A tyrosine set between a tryptophan-bearing turn of helix and a cysteine is the landmark of this site on Globin-2, a helical surface faced here by a 65-residue minibinder. Every structure and every effect on binding described here is computed, not measured.

Target sequence: VSQADIAAVQTSWRRCYCSWDNEDGLKFYQTLFDSNSKIRHAFESAGATNDTEMEKQANLFGLMMTQFIDNLDDTTALNYKISGLMATHKTRNVVDPALFAIALNELVKFIGNQQPAWKNVTAVILSQMKIALSSN

Starting binder: SREERVKSLIEQYIREAADLAEGFLTYIGKLKDEGASKERLARVTNLFLENLIDNLKFYEKKIKE

Computed backbone of the complex, before any changes:
């Protein structure tokens, strides 16, 4: 990803996190569940489907995405954080790359701006997720 | 061995907790910089604490298995 892509995504994400915990994060997860039965079934199997659990998941997503976006210009730091997140998911037996691809694609749609930059950035993140899921 | 498994789980819990705390501190700092209300900061803090507790309970259960 270019420095221009990084800057565009960092600016775009700043707008999102300003309301993520009160509005946008929950809306994102509701949209994700409504439009993606595979994602919904994965969360239902884990028992995390009520509004309170969804709000907690949205908060986790926001915290982790902020860490990824803040480190886009430091590949070593970025990959370390992605590997940590993937280890978390492996322990919980959430290892299907398609789930992460769906979630990232829905995020790009949900944000609705800087689409080329977001697509480039999420492609890098997903690629690294797949590597981490295949490791060990 | 069970001892190696338990040690690995503890190390994993510590890393997850540290990553969660780092994410929270960064996020809350950004919200403060943007002028977020005390009520909003408290809400974000409560969500973090709930997630930290859930994470602890998850690993407690995994270690006992």
């Amino acid at each position: 990803v270019s420095q221009a892509d990084i800057a565009a995504v960092q600016t775009s994400w700043r707008r999102c996190y300003c309301s993520w915990d009160n509005e946008d994060g929950l809306k994102f997860y509701q949209t994700l569940f409504d439009s993606n039965s595979k994602i919904r079934h994965a969360f239902e199997s884990a028992g995390a489907t009520n509004d309170t659990e969804m709000e907690k998941q949205a908060n986790l997503f926001g915290l982790m995405m902020t860490q990824f976006i803040d480190n886009l210009d430091d590949t070593t730091a970025l990959n370390y954080k992605i590997s940590g997140l993937m280890a978390t998911h492996k322990t919980r037996n959430v290892v299907d790359p398609a789930l992460f691809a769906i979630a990232l694609n829905e995020l790009v749609k949900f944000i609705g701006n800087q689409q080329p930059a977001w697509k480039n950035v999420t492609a890098v993140i997903l690629s690294q997720m797949k590597i981490a899921l295949s490791s060990n | 061995s069970r001892e190696e498994r338990v040690k690995s789980l503890i190390e994993q819990y510590i890393r997850e907790a540290a990553d969660l705390a780092e994410g929270f501190l960064t996020y809350i700092g950004k919200l403060k910089d943007e002028g977020a209300s005390k009520e909003r900061l408290a809400r974000v803090t409560n969500l973090f604490l709930e997630n930290l507790i859930d994470n602890l309970k998850f690993y407690e259960k995994k270690i006992k298995e």

Binder helix 1 runs from target T91 past Y80 and Q67 to that tyrosine, Y17. Helix 2 returns along target D21, K56 and R92. All mutations are in the binder.

Round 1 brings Q to E at position 12 and E to W at position 16, and the design ranks better. E12 keeps the hydrogen bond to target T91 and adds packing against A87 and T88. W16 trades a salt bridge with target R92 for contact with L60, so covering nonpolar surface may be worth more here than pairing charges. Both mutations are carried forward.

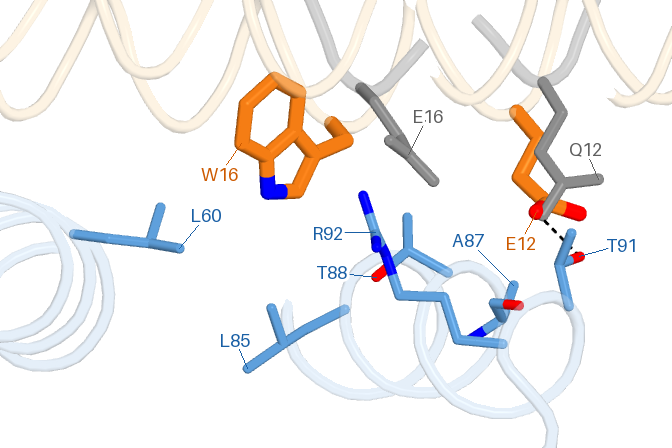
Q to E at position 12 and E to W at position 16 near target L60, T88 and T91, with old side chains gray, new ones orange and target residues blue. Throughout, dashed lines are the polar contacts of just the one model drawn; the text follows the consensus of the predictions, so the two can differ.

Round 2 combines E to Q at position 12, W to E at position 16, L to N at position 20 and G to A at position 23; it underperforms in silico. The bridge to target R92 returns, but the tryptophan is gone and N20 only grazes the target's L60 and M64, where leucine had packed. Lost hydrophobic contact is the likely cost.

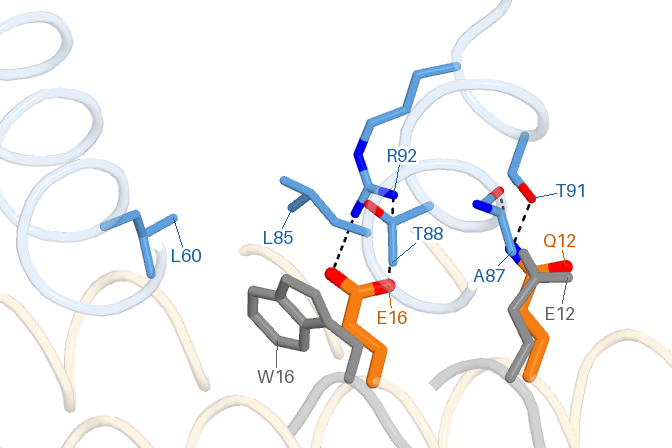
E to Q at position 12 and W to E at position 16, with target L60, T88 and R92.

With R to Q at position 15 and F to L at position 24, round 3 ranks level with the current lead, which stays. Q15 still bonds to the backbone of target Y80, though it loses S83 and G84. Either side chain at position 24 just brushes target L63.

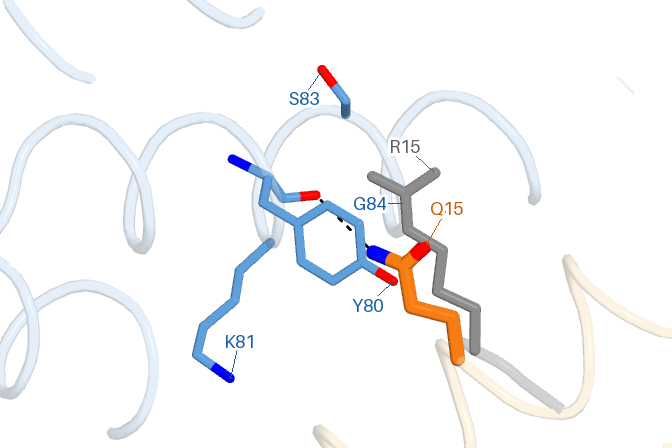
R to Q at position 15 beside target Y80, S83 and G84.

In round 4, E to T at position 22 and N to S at position 55 rank far worse. E22 had paired with target K81 and N55 had bonded to target R92. Shorter side chains may not reach, but the binder cannot be placed reliably enough to tell.

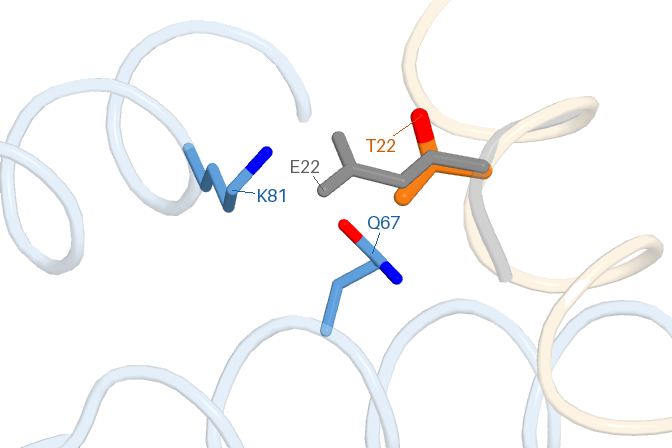
E to T at position 22, overlaid on the earlier pose, with target Q67 and K81.

Round 5 makes L to R at position 9, R to K at position 40, F to L at position 48 and Y to F at position 59, and is far inferior by the score. R40 had held target C18 and D21, Y59 lay against target T91, and the other two made only glancing contact. No dependable pose emerges, leaving the cause open.

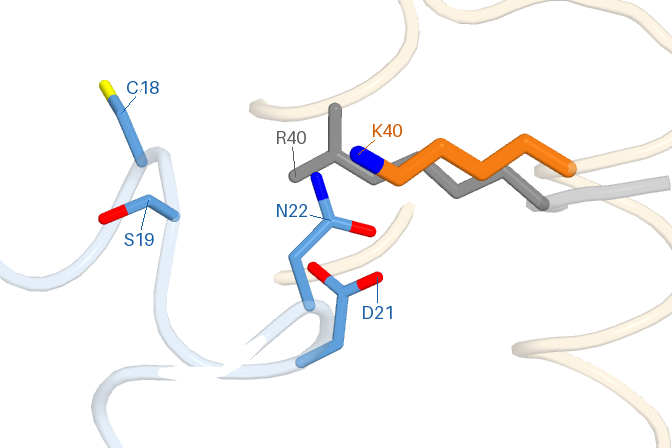
R to K at position 40, overlaid on the earlier pose, with target C18 and D21.

R to F at position 40 and R to H at position 43 leave the ranking about unchanged in round 6, and are not kept. Both salt bridges to target D21 go. F40 packing against target D21 and N22, and H43 bonding to target E55, may compensate.

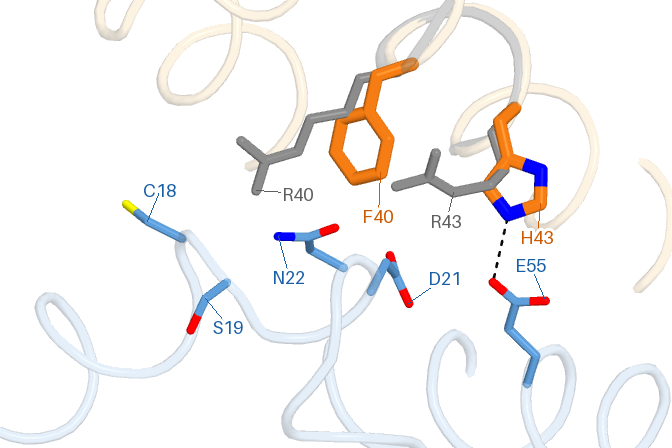
R to F at position 40 and R to H at position 43, with target D21, N22 and E55.

Round 7, F to A at position 24 and Y to W at position 27, roughly ties the current lead without replacing it. W27 gives up hydrogen bonds to target Y17 and D21 while spreading onto W20 and G62, and even A24 reaches target L63. The tyrosine's hydrogen bonds appear replaceable.

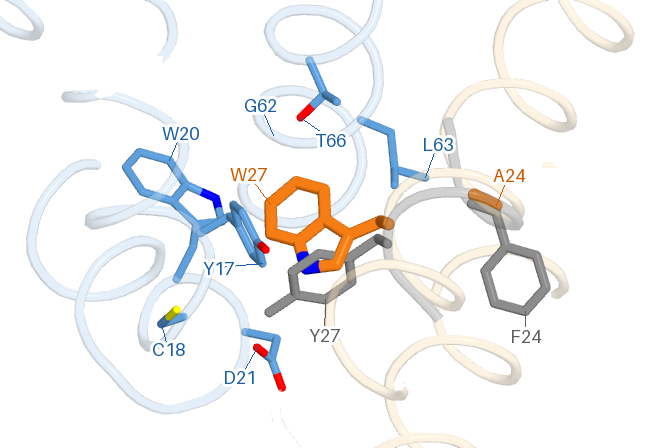
F to A at position 24 and Y to W at position 27, with target Y17, W20 and L63.

Round 8 introduces R to M at position 15, F to L at position 24, F to S at position 48 and N to Y at position 51, and the modelled interface deteriorates sharply. M15 loses the hydrogen bonds to target Y80 and S83, and Y51 those to target K56 and N59. A new bond from S48 to target N59 apparently cannot make up for them.

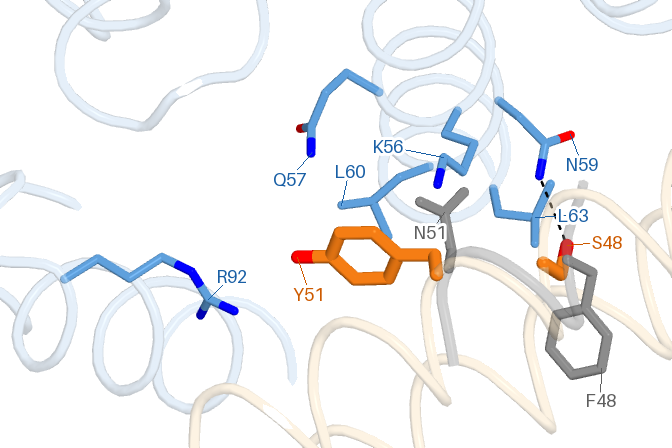
N to Y at position 51 and F to S at position 48, with target K56, N59 and L60.

F to I at position 24 and F to M at position 58 rank worse in round 9. I24 rests on target L63 and M58 still meets target T91 and R92, so local contacts explain little. Elsewhere, binder W16 loses target L60, which may contribute.

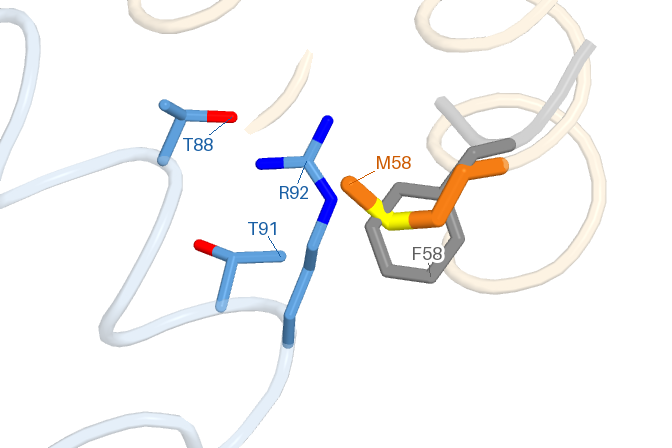
F to M at position 58 beside target T91 and R92.

Round 10 tries E to N at position 12, L to N at position 47, N to V at position 51 and D to Y at position 54, and heavily underperforms in silico. The original residues at the last three positions all engaged target K56, through packing, a backbone hydrogen bond and a salt bridge. Changing them together may unseat helix 2, though the variant's pose is too uncertain to read.

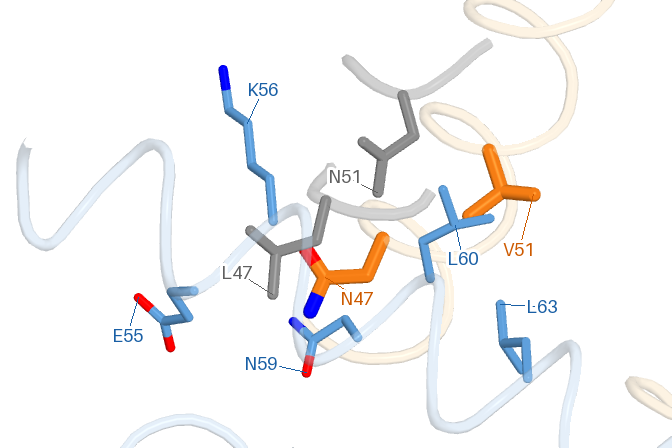
L to N at position 47 and N to V at position 51, with target K56 and N59.

In round 11, E to F at position 12 and R to Y at position 15 prove far inferior by the score. F12 still covers target A87 and T88 but cannot hydrogen-bond to T91, and Y15 finds no lasting partner. This end of the site seems to prefer flexible polar side chains.

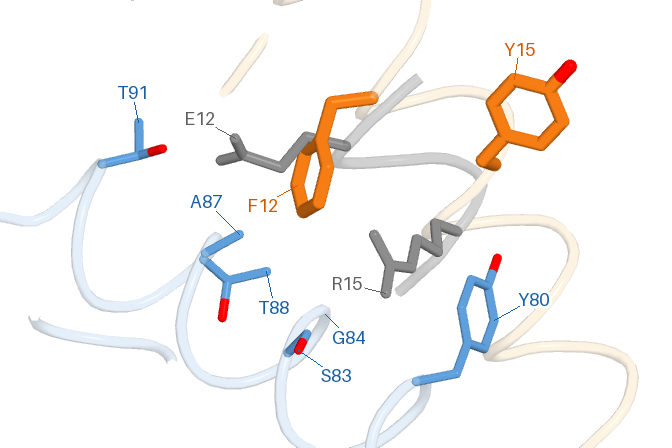
E to F at position 12 and R to Y at position 15, with target Y80, A87 and T91.

Y to E at position 27 and Y to G at position 59 rank far worse in round 12. The binder shifts, E27 pairs with target R14 but sits near the like charge of D70, and G59 loses target T91. Charge repulsion and a helix loosened by glycine are both plausible causes.

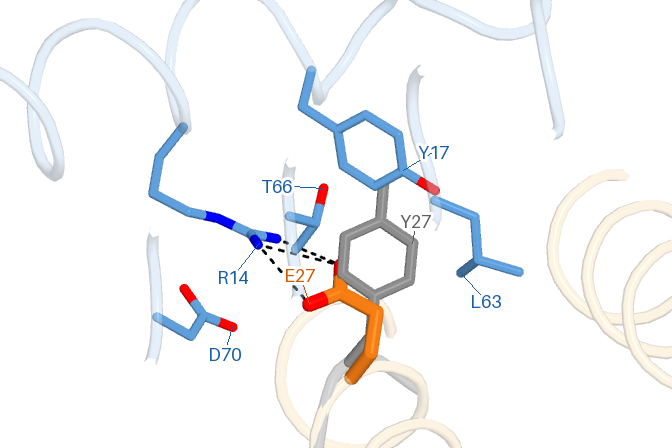
Y to E at position 27, the old binder overlaid on the new pose, with target R14, T66 and D70.

With L to N at position 20 and R to L at position 40 in round 13, the modelled interface deteriorates greatly. Neither new residue holds a contact. Since round 6 tolerated losing R40, suspicion falls on removing L20 from target L60, L63 and M64, although that mutation is not isolated.

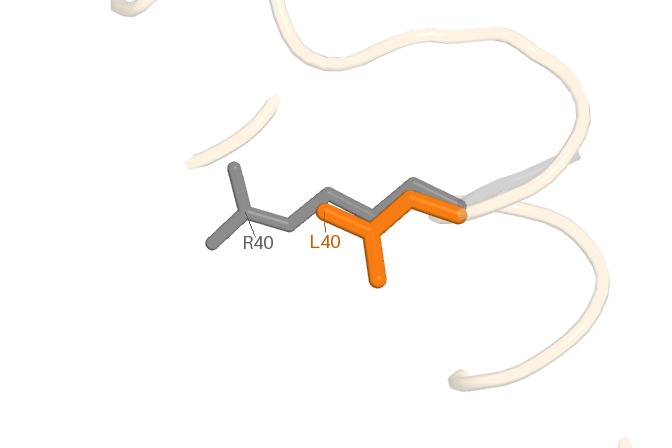
R to L at position 40, the old binder overlaid on the new pose, with no target residue near enough to draw.

Round 14 pairs R to F at position 40 with E to P at position 50 and ranks far worse. No trustworthy placement results. F40 was tolerated earlier, so the likelier cause is proline disrupting helix 2 where E50 lay against target K56.

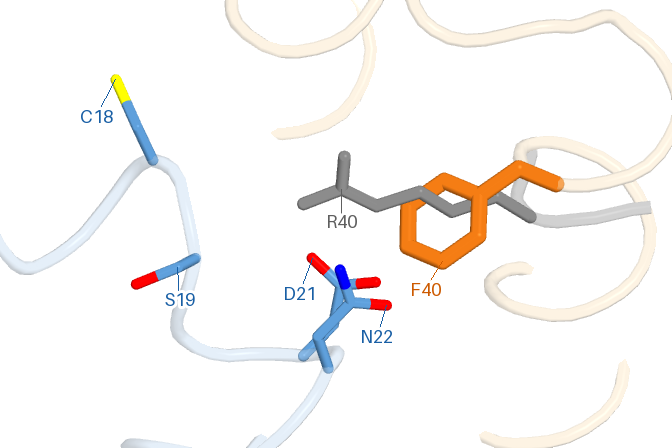
R to F at position 40, overlaid on the earlier pose, with target C18, D21 and N22.

Round 15 makes S to N at position 8, D to I at position 19, K to W at position 30 and L to I at position 47, and outperforms the current lead in silico. I19 gives up a salt bridge to target K81 and nestles among Q67, Y80, K81, G84 and L85. Where lysine hardly reached target R14, W30 lies against W13, R14, Y17 and T66. N8 makes no stable contact and I47 keeps leucine's partners, so the new packing at positions 19 and 30 probably drives the gain. All four are carried forward.

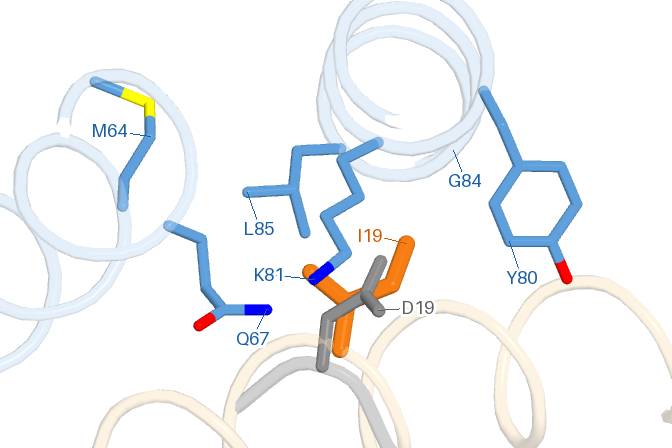
D to I at position 19 among target Q67, Y80, K81 and L85.

D to Y at position 33 and F to L at position 58 are inferior by the score in round 16. Y33 forfeits a salt bridge to target R14, and the smaller L58 keeps target R92 but loses T91. Either loss could matter.

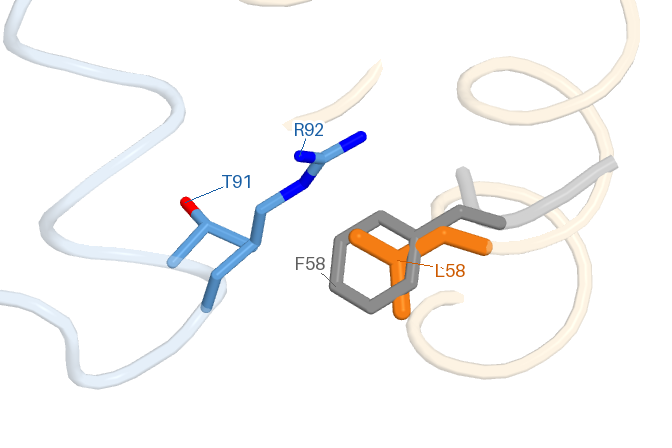
F to L at position 58 beside target T91 and R92.

In round 17, with Y to G at position 27 and N to E at position 55, the modelled interface improves. Binder E55 turns a hydrogen bond with target R92 into a salt bridge, a plausible source of the gain. G27 sheds the bonds to target Y17 and D21, perhaps affordably because binder W30 now covers that tyrosine. Both mutations join the current lead.

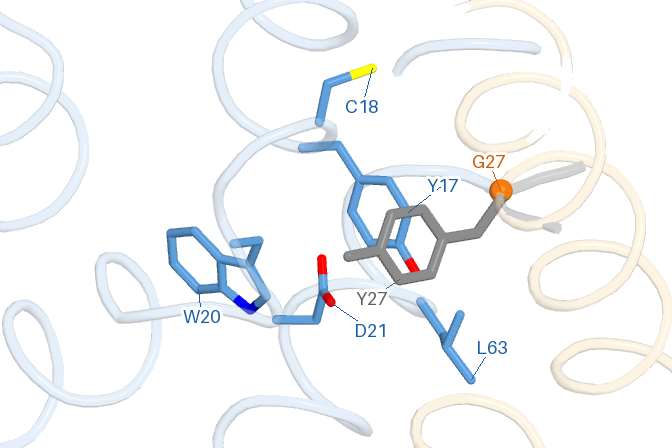
Y to G at position 27 near target Y17 and D21.

Round 18 brings W to D at position 30, R to S at position 40, V to H at position 44 and N to S at position 51, and ranks far worse. D30 exchanges broad packing for a salt bridge to target R14, close to the like charge of D70. S40 lets go of target C18 and D21, and S51 of target K56 and N59. These losses presumably outweigh the new bond from H44 to target D21.

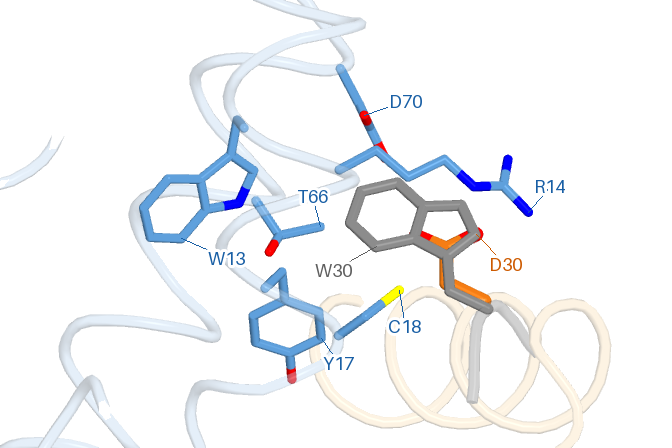
W to D at position 30, with target W13, R14, Y17 and D70.

R to Q at position 15 and G to S at position 23 rank about even in round 19, and are not adopted. Q15 still rests on target Y80 and G84 without arginine's hydrogen bonds, while S23 bonds to the backbone of target L63. The effects may cancel.

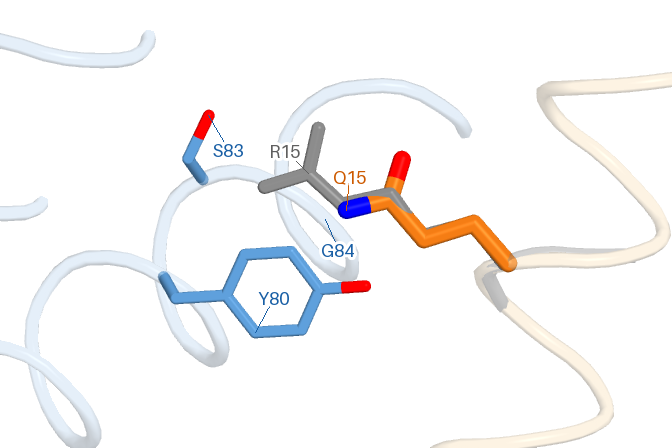
R to Q at position 15 with target Y80, S83 and G84.

The best design overall is that of round 17, which retains the mutations of rounds 1 and 15 and ranks far better than the start, with a confidently predicted interface.

Final binder: SREERVKNLIEEYIRWAAILAEGFLTGIGWLKDEGASKERLARVTNIFLENLIDELKFYEKKIKE

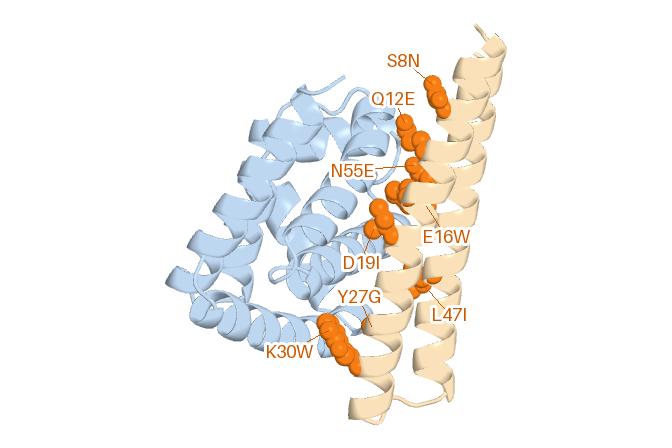
The final complex, target pale blue and binder pale orange, with side chains that differ from the start as orange spheres.

The predictions favor a hydrophobic face on helix 1: tryptophan at position 16 against target L60, L85 and T88, isoleucine at 19 beside target Y80 and L85, leucine at 20 on target L63, and tryptophan at 30 over target W13 and Y17. Around it they favor polar partners: glutamate at 12 for target T91, arginine or glutamine at 15 for target Y80, and acids at 22, 33 and 55 for target K81, R14 and R92 respectively. On helix 2, asparagine at 51 suits target K56 and N59, and phenylalanine at 58 suits target T91 and R92.

Positions 24, 27 and 40 allow some variety. Because mutations always came in groups, each preference is an inference, but the predictions argue against asparagine at 20, aromatic rings at 12 and 15, acids at 27 or 30 near target D70, proline within helix 2, and stripping the hydrogen bonds from position 51.